The target is a bacterial DUF35 domain-containing protein.

Target sequence: MNNEIQEKLEKLAIMKSIPFCVGCYREAPTGFCPSCGSDDLAKFVRGEGMGWGTDWIIRSIVESELTPVNVDAAFENLIRSCYEENVSVLWMTLDAVTVAKEMDPVSWDIAKSEWLSQEEEEGIVKTFDNGASYFWCHELEKLLDAE

Starting minibinder sequence: SKEERMEAIIQEMKAIMKERLDLYHRLRQLVAGVERVGPGSRNGKSYIAQAAEIEVRLEVLRGQLRALRAEYAEVSQ

Predicted complex (target, then binder):
């Protein structure tokens, strides 16, 4: 499932690009530079730019069409749904998530990262920037079906 | 009802996700314990055995989550 989304995004990126000769600085839609005949070509996307490979194109498409998952809110919502809302400390009743995040933010961030890793492994979320942002796979599928 | 079964599946998945969170936390503590006391020590060997049991349980939970997600998709049609 996650691999299928990646393959479809790569195909979409290729379809939205034009071969481009960097040396002659011109489009090469036939796969050969009309000036020098080179078949060693970059990819050009109108309005976006030029680059090698498809990864930058995939990121551009996804970021322009979808909003990244708010991973902080999603993880907090998960925790709030799994654990008791409050914790008793002496005479006080405190918000458990607030206490956890304030008292051990490192442990909180580690748990969040582990959760994201598991969700990515299971094909629920996907990242294109090494975990800097994530997207719901079901939204990626909807994007690809619309194409 | 369809909505009642979908909500029941969600609650089961949340319970599994909670256990997974708890187990990963305990696993981290066991690994830190092994580093502290040494893998050859009596306590180190105990921590390694407990970590191995947790890994087995985590795999069971992974399968249960996959099954519940599949059932949710089927019921939601």
């Amino acid at each position: 499932m996650n691999n299928e989304i990646q393959e479809k995004l790569e195909k979409l990126a290729i379809m939205k690009s034009i071969p481009f000769c960097v040396g002659c600085y011109r489009e090469a839609p036939t796969g050969f530079c009309p000036s020098c005949g080179s078949d060693d070509l970059a990819k050009f996307v109108r309005g976006e730019g030029m680059g090698w490979g498809t990864d930058w194109i995939i990121r551009s498409i996804v970021e322009s069409e979808l909003t990244p998952v708010n991973v902080d809110a999603a993880f907090e919502n998960l925790i709030r749904s799994c654990y008791e809302e409050n914790v008793s400390v002496l005479w006080m009743t405190l918000d458990a998530v607030t206490v956890a995040k304030e008292m051990d933010p490192v442990s909180w961030d580690i748990a969040k990262s582990e959760w994201l890793s598991q969700e990515e492994e299971e094909g629920i979320v996907k990242t294109f920037d090494n975990g800097a942002s994530y997207f719901w796979c079901h939204e990626l599928e909807k994007l690809l079906d619309a194409e | 009802s369809k909505e009642e079964r979908m909500e029941a599946i969600i609650q089961e998945m949340k319970a599994i996700m909670k256990e997974r969170l708890d187990l990963y936390h305990r696993l981290r503590q066991l690994v830190a314990g092994v580093e502290r006391v040494g893998p050859g020590s009596r306590n180190g060997k105990s921590y390694i055995a407990q970590a191995a049991e947790i890994e087995v349980r985590l795999e069971v939970l992974r399968g249960q989550l996959r099954a519940l997600r599949a059932e949710y998709a089927e019921v939601s049609q």

The structures here are computed models, and every effect on binding is a prediction drawn from them, not a measurement.

## Candidate 1: L21F+V31R

Both replacements fall in the binder's first helix, where L21 packs against the target's F75 and I79 and V31 makes no steady contact with the target. The pair is predicted to improve binding and becomes the working design.

F21 keeps the leucine's partners and also reaches L78, Y83 and W115, while R31 stays unengaged. Elsewhere, binder K18 gains a backbone hydrogen bond with target Y83, and binder R20 loses its salt bridge to E119. The larger ring probably fills this hydrophobic patch better, though a joint change cannot assign credit.

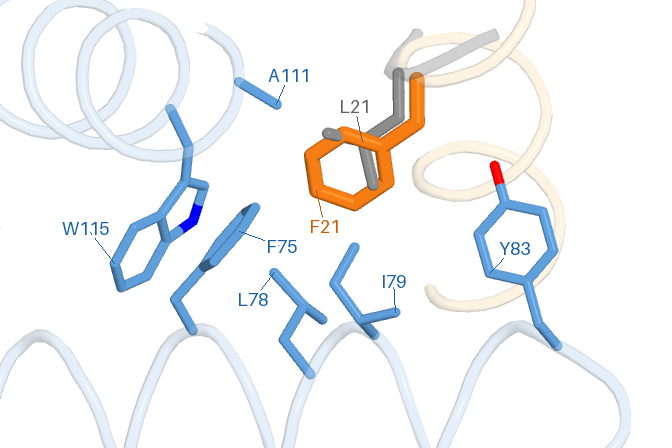
L21F is shown with the old side chain in gray, the new one in orange, and target residues including F75, I79 and Y83 in blue. Only one of the repeated predictions is pictured each time, with dashes for its possible hydrogen bonds; some don't hold up in repeat predictions, and the text doesn't count them.

## Candidate 2: R62Y+E74A

On the binder's second helix, R62 forms salt bridges with target E121 and E122, whereas E74 has no lasting partner. The predicted effect is strongly negative, and the working design stands. The complex cannot be modeled with confidence, so there are no new contacts to read, but lost charge pairing is a plausible cause.

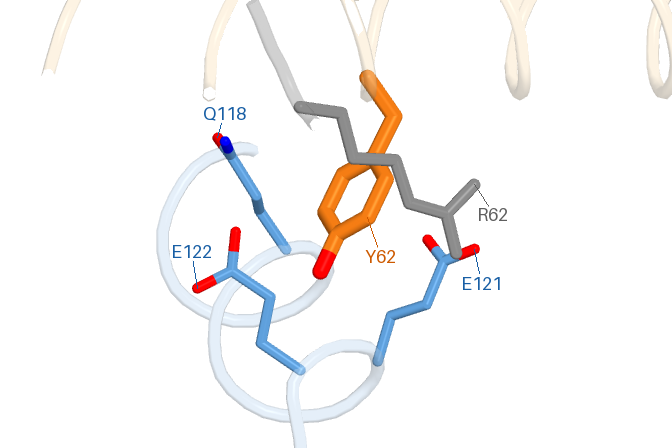
R62Y appears beside target Q118, E121 and E122.

## Candidate 3: R62Y

Here only the arginine that pairs with target E121 and E122 is replaced. This too is predicted to impair binding severely, and it is discarded. Again no reliable binding arrangement emerges. R62Y is therefore enough to cause the loss in this background, without E74A.

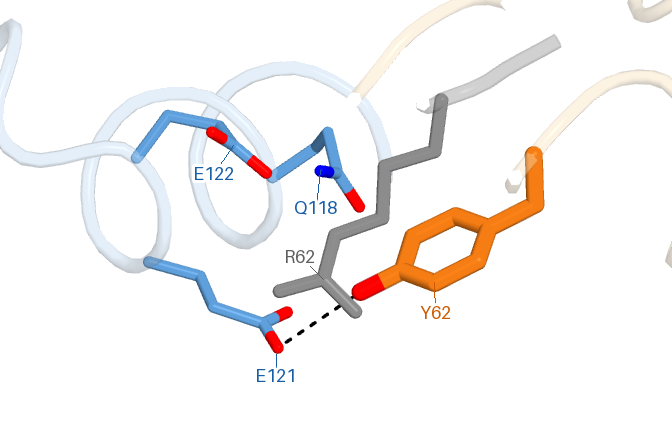
The lone R62Y replacement is drawn with target Q118, E121 and E122.

## Candidate 4: Y24R+R62Y

The same replacement of R62 now accompanies one at Y24, a first-helix residue lying against target Q118. The predicted effect is roughly neutral, so the working design stays.

R24 rests against target E114, and Y62 against Q118 and E122, without the former salt bridges. Comparison with candidate 3 shows that Y24R offsets the cost of R62Y, perhaps by restoring positive charge opposite an acidic surface.

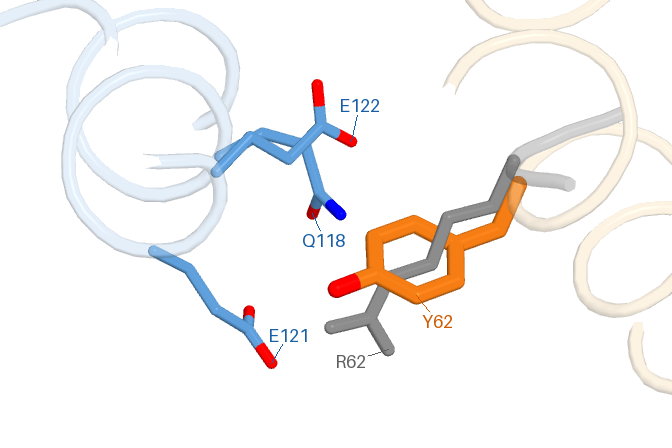
R62Y, from Y24R+R62Y, is shown near target Q118, E121 and E122.

## Candidate 5: K14R+R69K

K14 in the first helix touches target S81, while R69 in the second forms a salt bridge with E119 and packs against I124. Exchanging their side chains is predicted to impair binding, and the candidate is dropped.

R14 still meets S81, but K69 loses the salt bridge and only grazes I124. Charge alone seems insufficient at position 69, where arginine's reach and broad guanidinium group may matter.

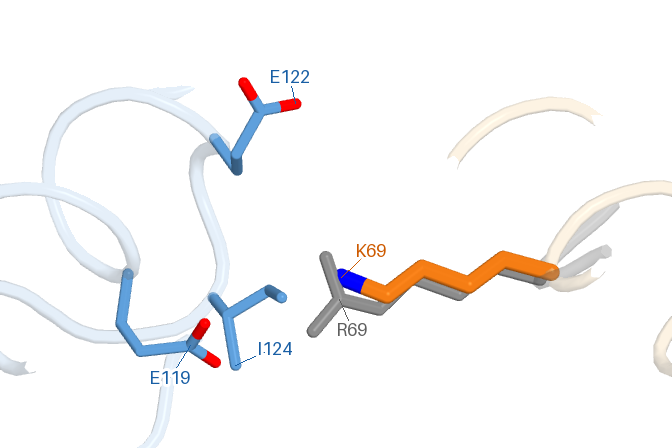
R69K is shown with target E119, E122 and I124.

## Candidate 6: H25N+R62N

Asparagine replaces both H25, a first-helix residue that just brushes target S107, and R62, the partner of E121 and E122. A large negative effect is predicted, and neither replacement is kept. The model gives no dependable placement for the binder. A short, neutral amide cannot reproduce R62's salt bridges, which may explain the loss, although H25N could contribute.

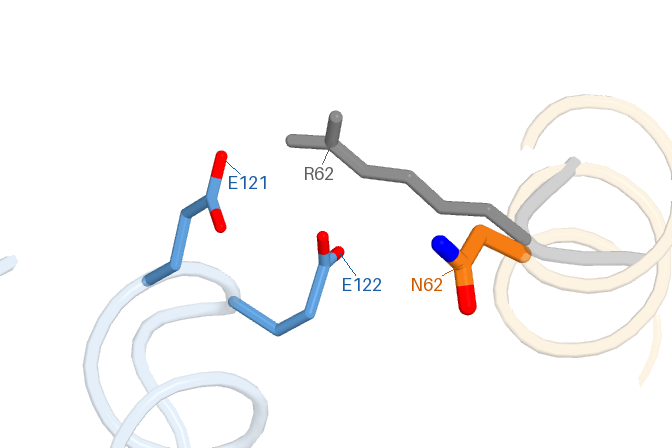
R62N is overlaid on the earlier design's pose, near target E121 and E122.

## Candidate 7: M17W+R69W

M17 in the first helix packs against target L78, and R69 engages E119 and I124. Tryptophan at both sites is predicted to impair binding greatly, leaving the working design unchanged. The binder's position becomes uncertain. Crowding by the indole rings or loss of R69's charge could be responsible.

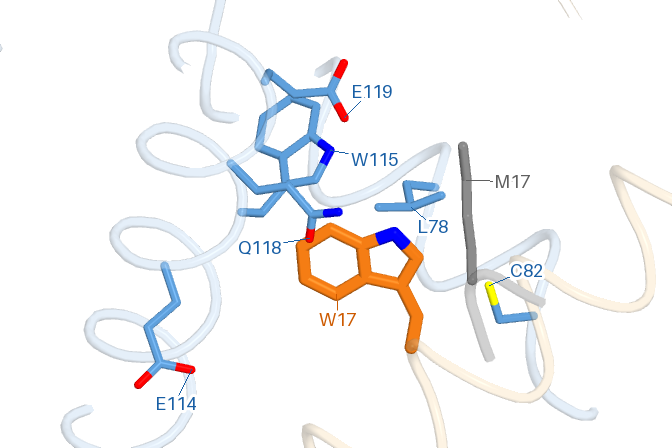
M17W is drawn among target residues including L78, C82 and W115.

## Candidate 8: Y24R

Binder Y24, which lies against target Q118, is now replaced on its own. The predicted effect is positive, and Y24R joins L21F+V31R in the working design.

R24 both packs against target E114 and forms a salt bridge with it. One helical turn away, binder R20 packs against Q118 and recovers its salt bridge to E119. A cation appears to suit this acidic stretch better than a neutral ring, and with R62 intact the benefit is no longer canceled.

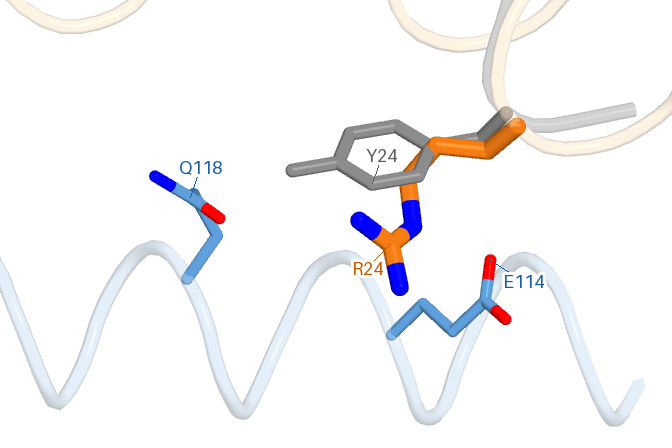
Y24R appears with target E114 and Q118.

## Candidate 9: F21M+D22G

Binder F21 sits among target F75, L78, I79, Y83 and W115, and its neighbor D22 hydrogen-bonds to Y83. The two replacements are predicted to impair binding sharply and are set aside.

M21 retains only I79 and G22 has no steady partner, although binder K14 gains contact with C82. A flexible methionine probably covers the patch less well than a ring, while glycine removes the hydrogen bond and may loosen the helix.

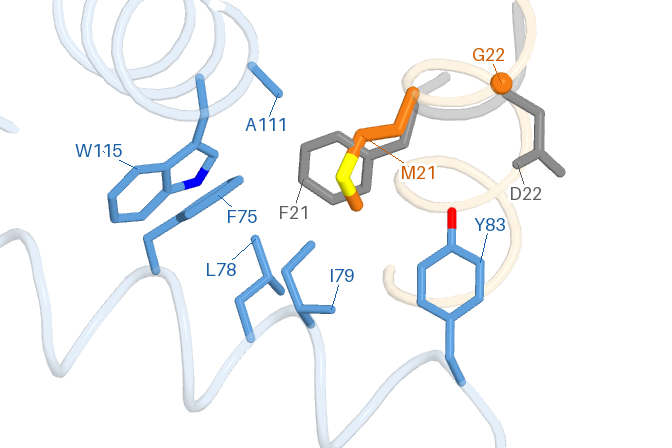
F21M+D22G is shown with target residues including F75, L78, I79 and Y83.

## Candidate 10: R66E

R66, on the second helix, forms a salt bridge with target E122. Reversing its charge has a negative predicted effect, so the arginine stays.

E66 makes no stable contact. Binder R20 and R69 pick up salt bridges to E122, but R20 stops packing against Q118, and R24 against E114. The new carboxylate is probably repelled by the target's glutamates, and the rearrangement apparently fails to compensate.

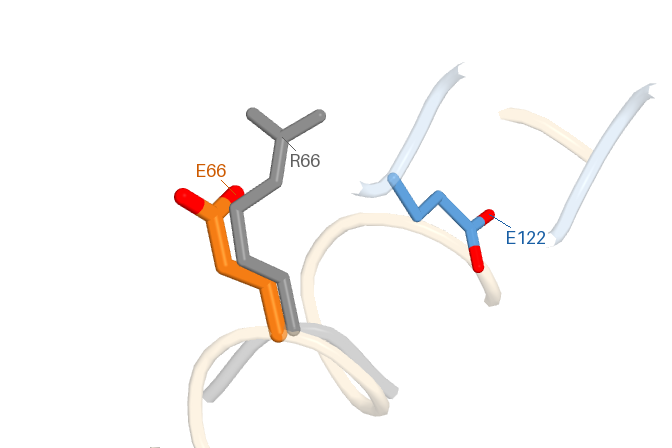
R66E is drawn with target E122.

## Candidate 11: K18W+R69T

K18 in the first helix packs against target C82 and Y83 and has a backbone hydrogen bond with the latter; R69 contacts E119 and I124. The predicted effect of replacing both is strongly negative, and the working design is retained. No trustworthy complex results. Tryptophan may be too bulky here, and threonine cannot form a salt bridge, but their shares of the loss are unknown.

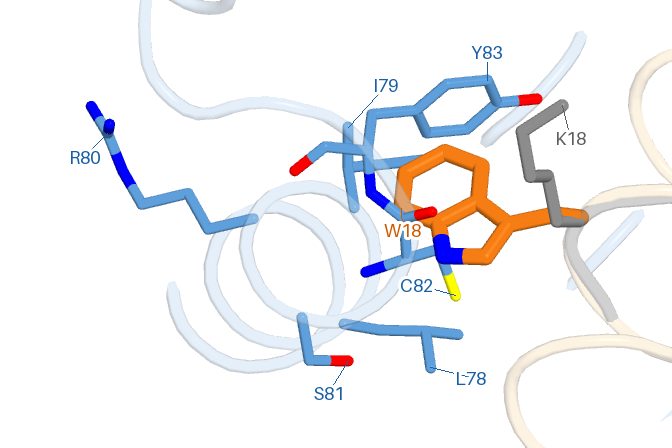
K18W is superimposed on the earlier design's pose, beside target residues L78 through Y83.

## Candidate 12: K14W+R20Y

Aromatic side chains replace two first-helix cations: K14, which touches target S81, and R20, which packs against Q118 and pairs with E119. The candidate is predicted to impair binding severely and goes no further. Its modeled placement is too uncertain to interpret, though removing positive charge opposite an acidic surface is a reasonable suspect.

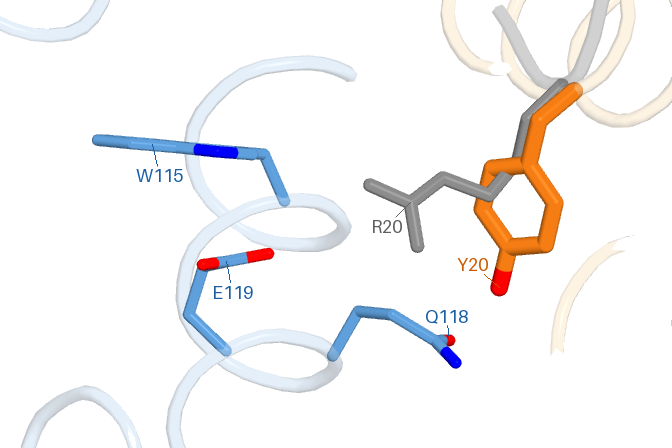
R20Y is laid onto the earlier design's pose, with target W115, Q118 and E119.

## Candidate 13: M17F+L68A

Binder M17 rests against target L78, and L68 in the second helix has no steady target contact. These replacements are predicted to improve binding, and both enter the working design.

F17 still meets L78, A68 remains unengaged, and binder F21 loses its contact with W115. The contacts do not explain the gain. Phenylalanine may fit against L78 more snugly, but neither replacement is tested alone.

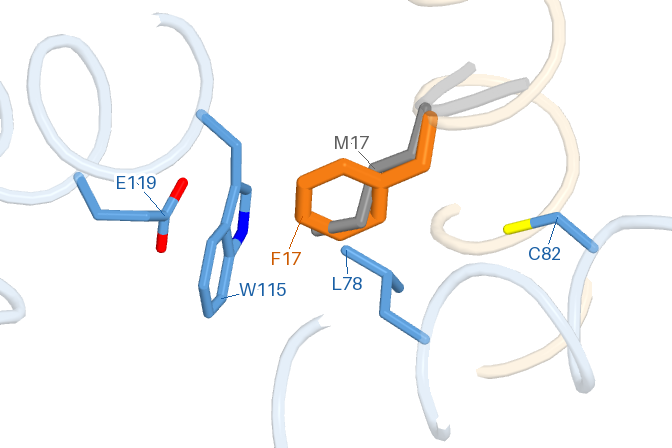
M17F appears with target L78, C82, W115 and E119.

## Candidate 14: F21L

Binder F21, now packed against target F75, L78, I79 and Y83, reverts to the starting leucine. The predicted effect is negative, and phenylalanine remains.

L21 reaches only F75 and I79. Because this candidate isolates position 21, it supports the inference that the ring's wider coverage lay behind the gain in candidate 1.

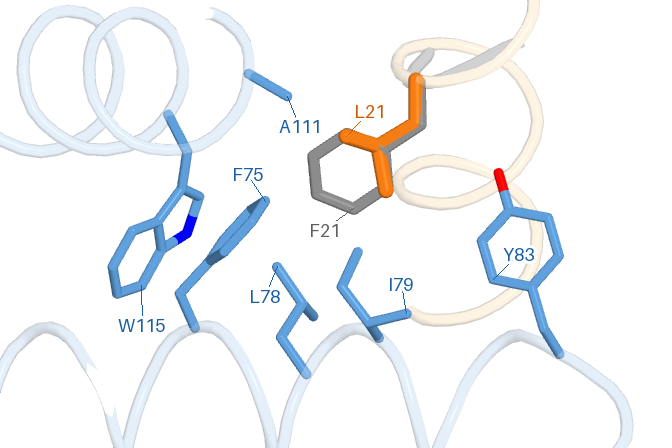
F21L is shown among target residues including F75, L78, I79 and Y83.

## Candidate 15: F17R+R69Y

Binder F17 contacts target L78, while R69 pairs with E119 and lies against I124. Replacing them is predicted to impair binding greatly, so both are left as they were.

R17 keeps L78 and forms a salt bridge with E119; Y69 keeps I124 and hydrogen-bonds to E119. Binder R20, however, loses its packing against Q118 and its salt bridge to E119. R17 may compete with R20 while bringing a charge next to a hydrophobic surface.

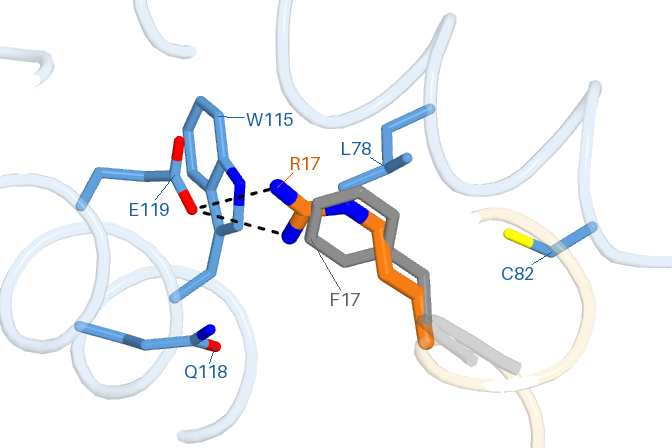
F17R is drawn with target residues including L78, Q118 and E119.

## Candidate 16: A52E

A52 lies on the second helix and has no lasting contact with the target. Glutamate here is predicted to leave binding about the same and is not adopted. E52 also finds no partner, presumably being too far from the interface for its charge to matter.

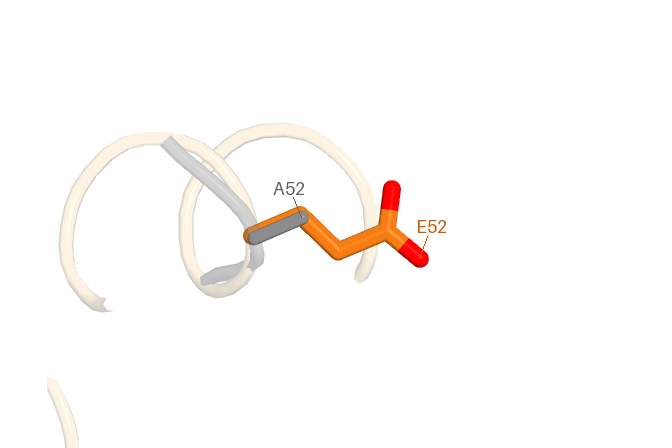
A52E is shown with no target residue close enough to draw.

## Candidate 17: R24F+R62Y

Rings replace binder R24, which pairs with target E114, and R62, which pairs with E121 and E122. A negative effect is predicted, and the working design holds.

F24 packs against E114 and Y62 against Q118, but the salt bridges at both positions vanish, as does that between R20 and E119. Binder F21 regains W115. Packing apparently cannot fully substitute for charge pairing, though the contacts do not make clear why the loss is milder than in candidate 3.

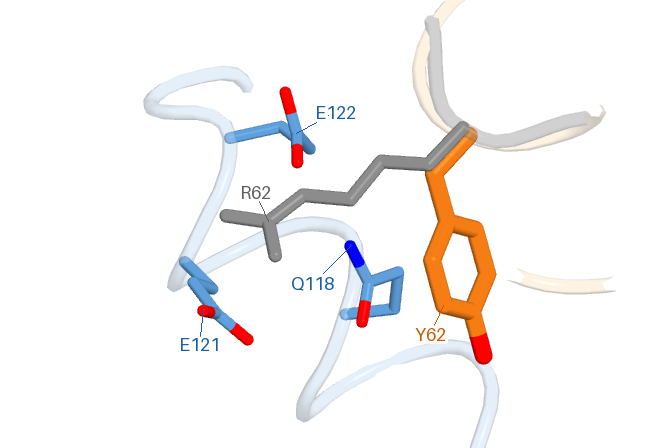
R62Y, from R24F+R62Y, appears with target Q118, E121 and E122.

## What the target wants from a binder

The best design carries M17F+L21F+Y24R+V31R+L68A, a combination predicted to improve binding greatly over the start, and its interface is modeled with confidence.

Final sequence: SKEERMEAIIQEMKAIFKERFDLRHRLRQLRAGVERVGPGSRNGKSYIAQAAEIEVRLEVLRGQLRAARAEYAEVSQ

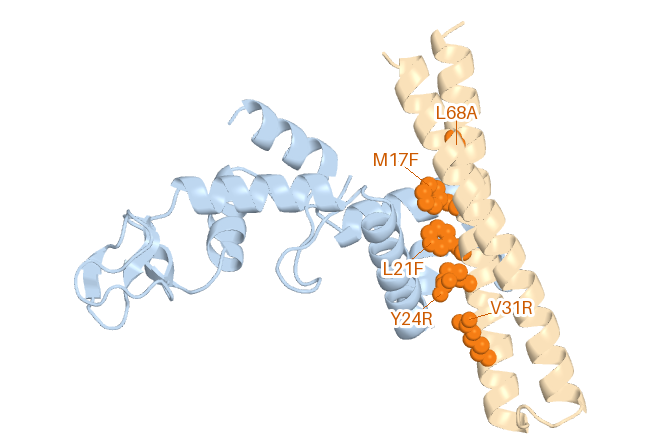
The whole final complex shows the target in pale blue, the binder in pale orange, and side chains that differ from the start as orange spheres.

The predictions favor a hydrophobic anchor on the binder's first helix. Phenylalanine at position 21 covers target F75, L78, I79 and Y83 and outperforms leucine. F17 lies against L78, although its benefit is seen only together with L68A. Around them, binder K14 meets S81, K18 meets C82 and Y83, and D22 hydrogen-bonds to Y83.

They also favor arginines along the target's acidic helix: R24 and R28 for E114, R20 and R69 for E119, R62 for E121 and E122, and R66 for E122. R28 and R69 add packing against I110 and I124, respectively.

The predictions disfavor shrinking the anchor at position 21, removing the charge at 62 or reversing it at 66. Candidates that replace R69, even with lysine, or put tryptophan at 14, 17 or 18 also fare worse in the models, though that evidence comes only from paired replacements.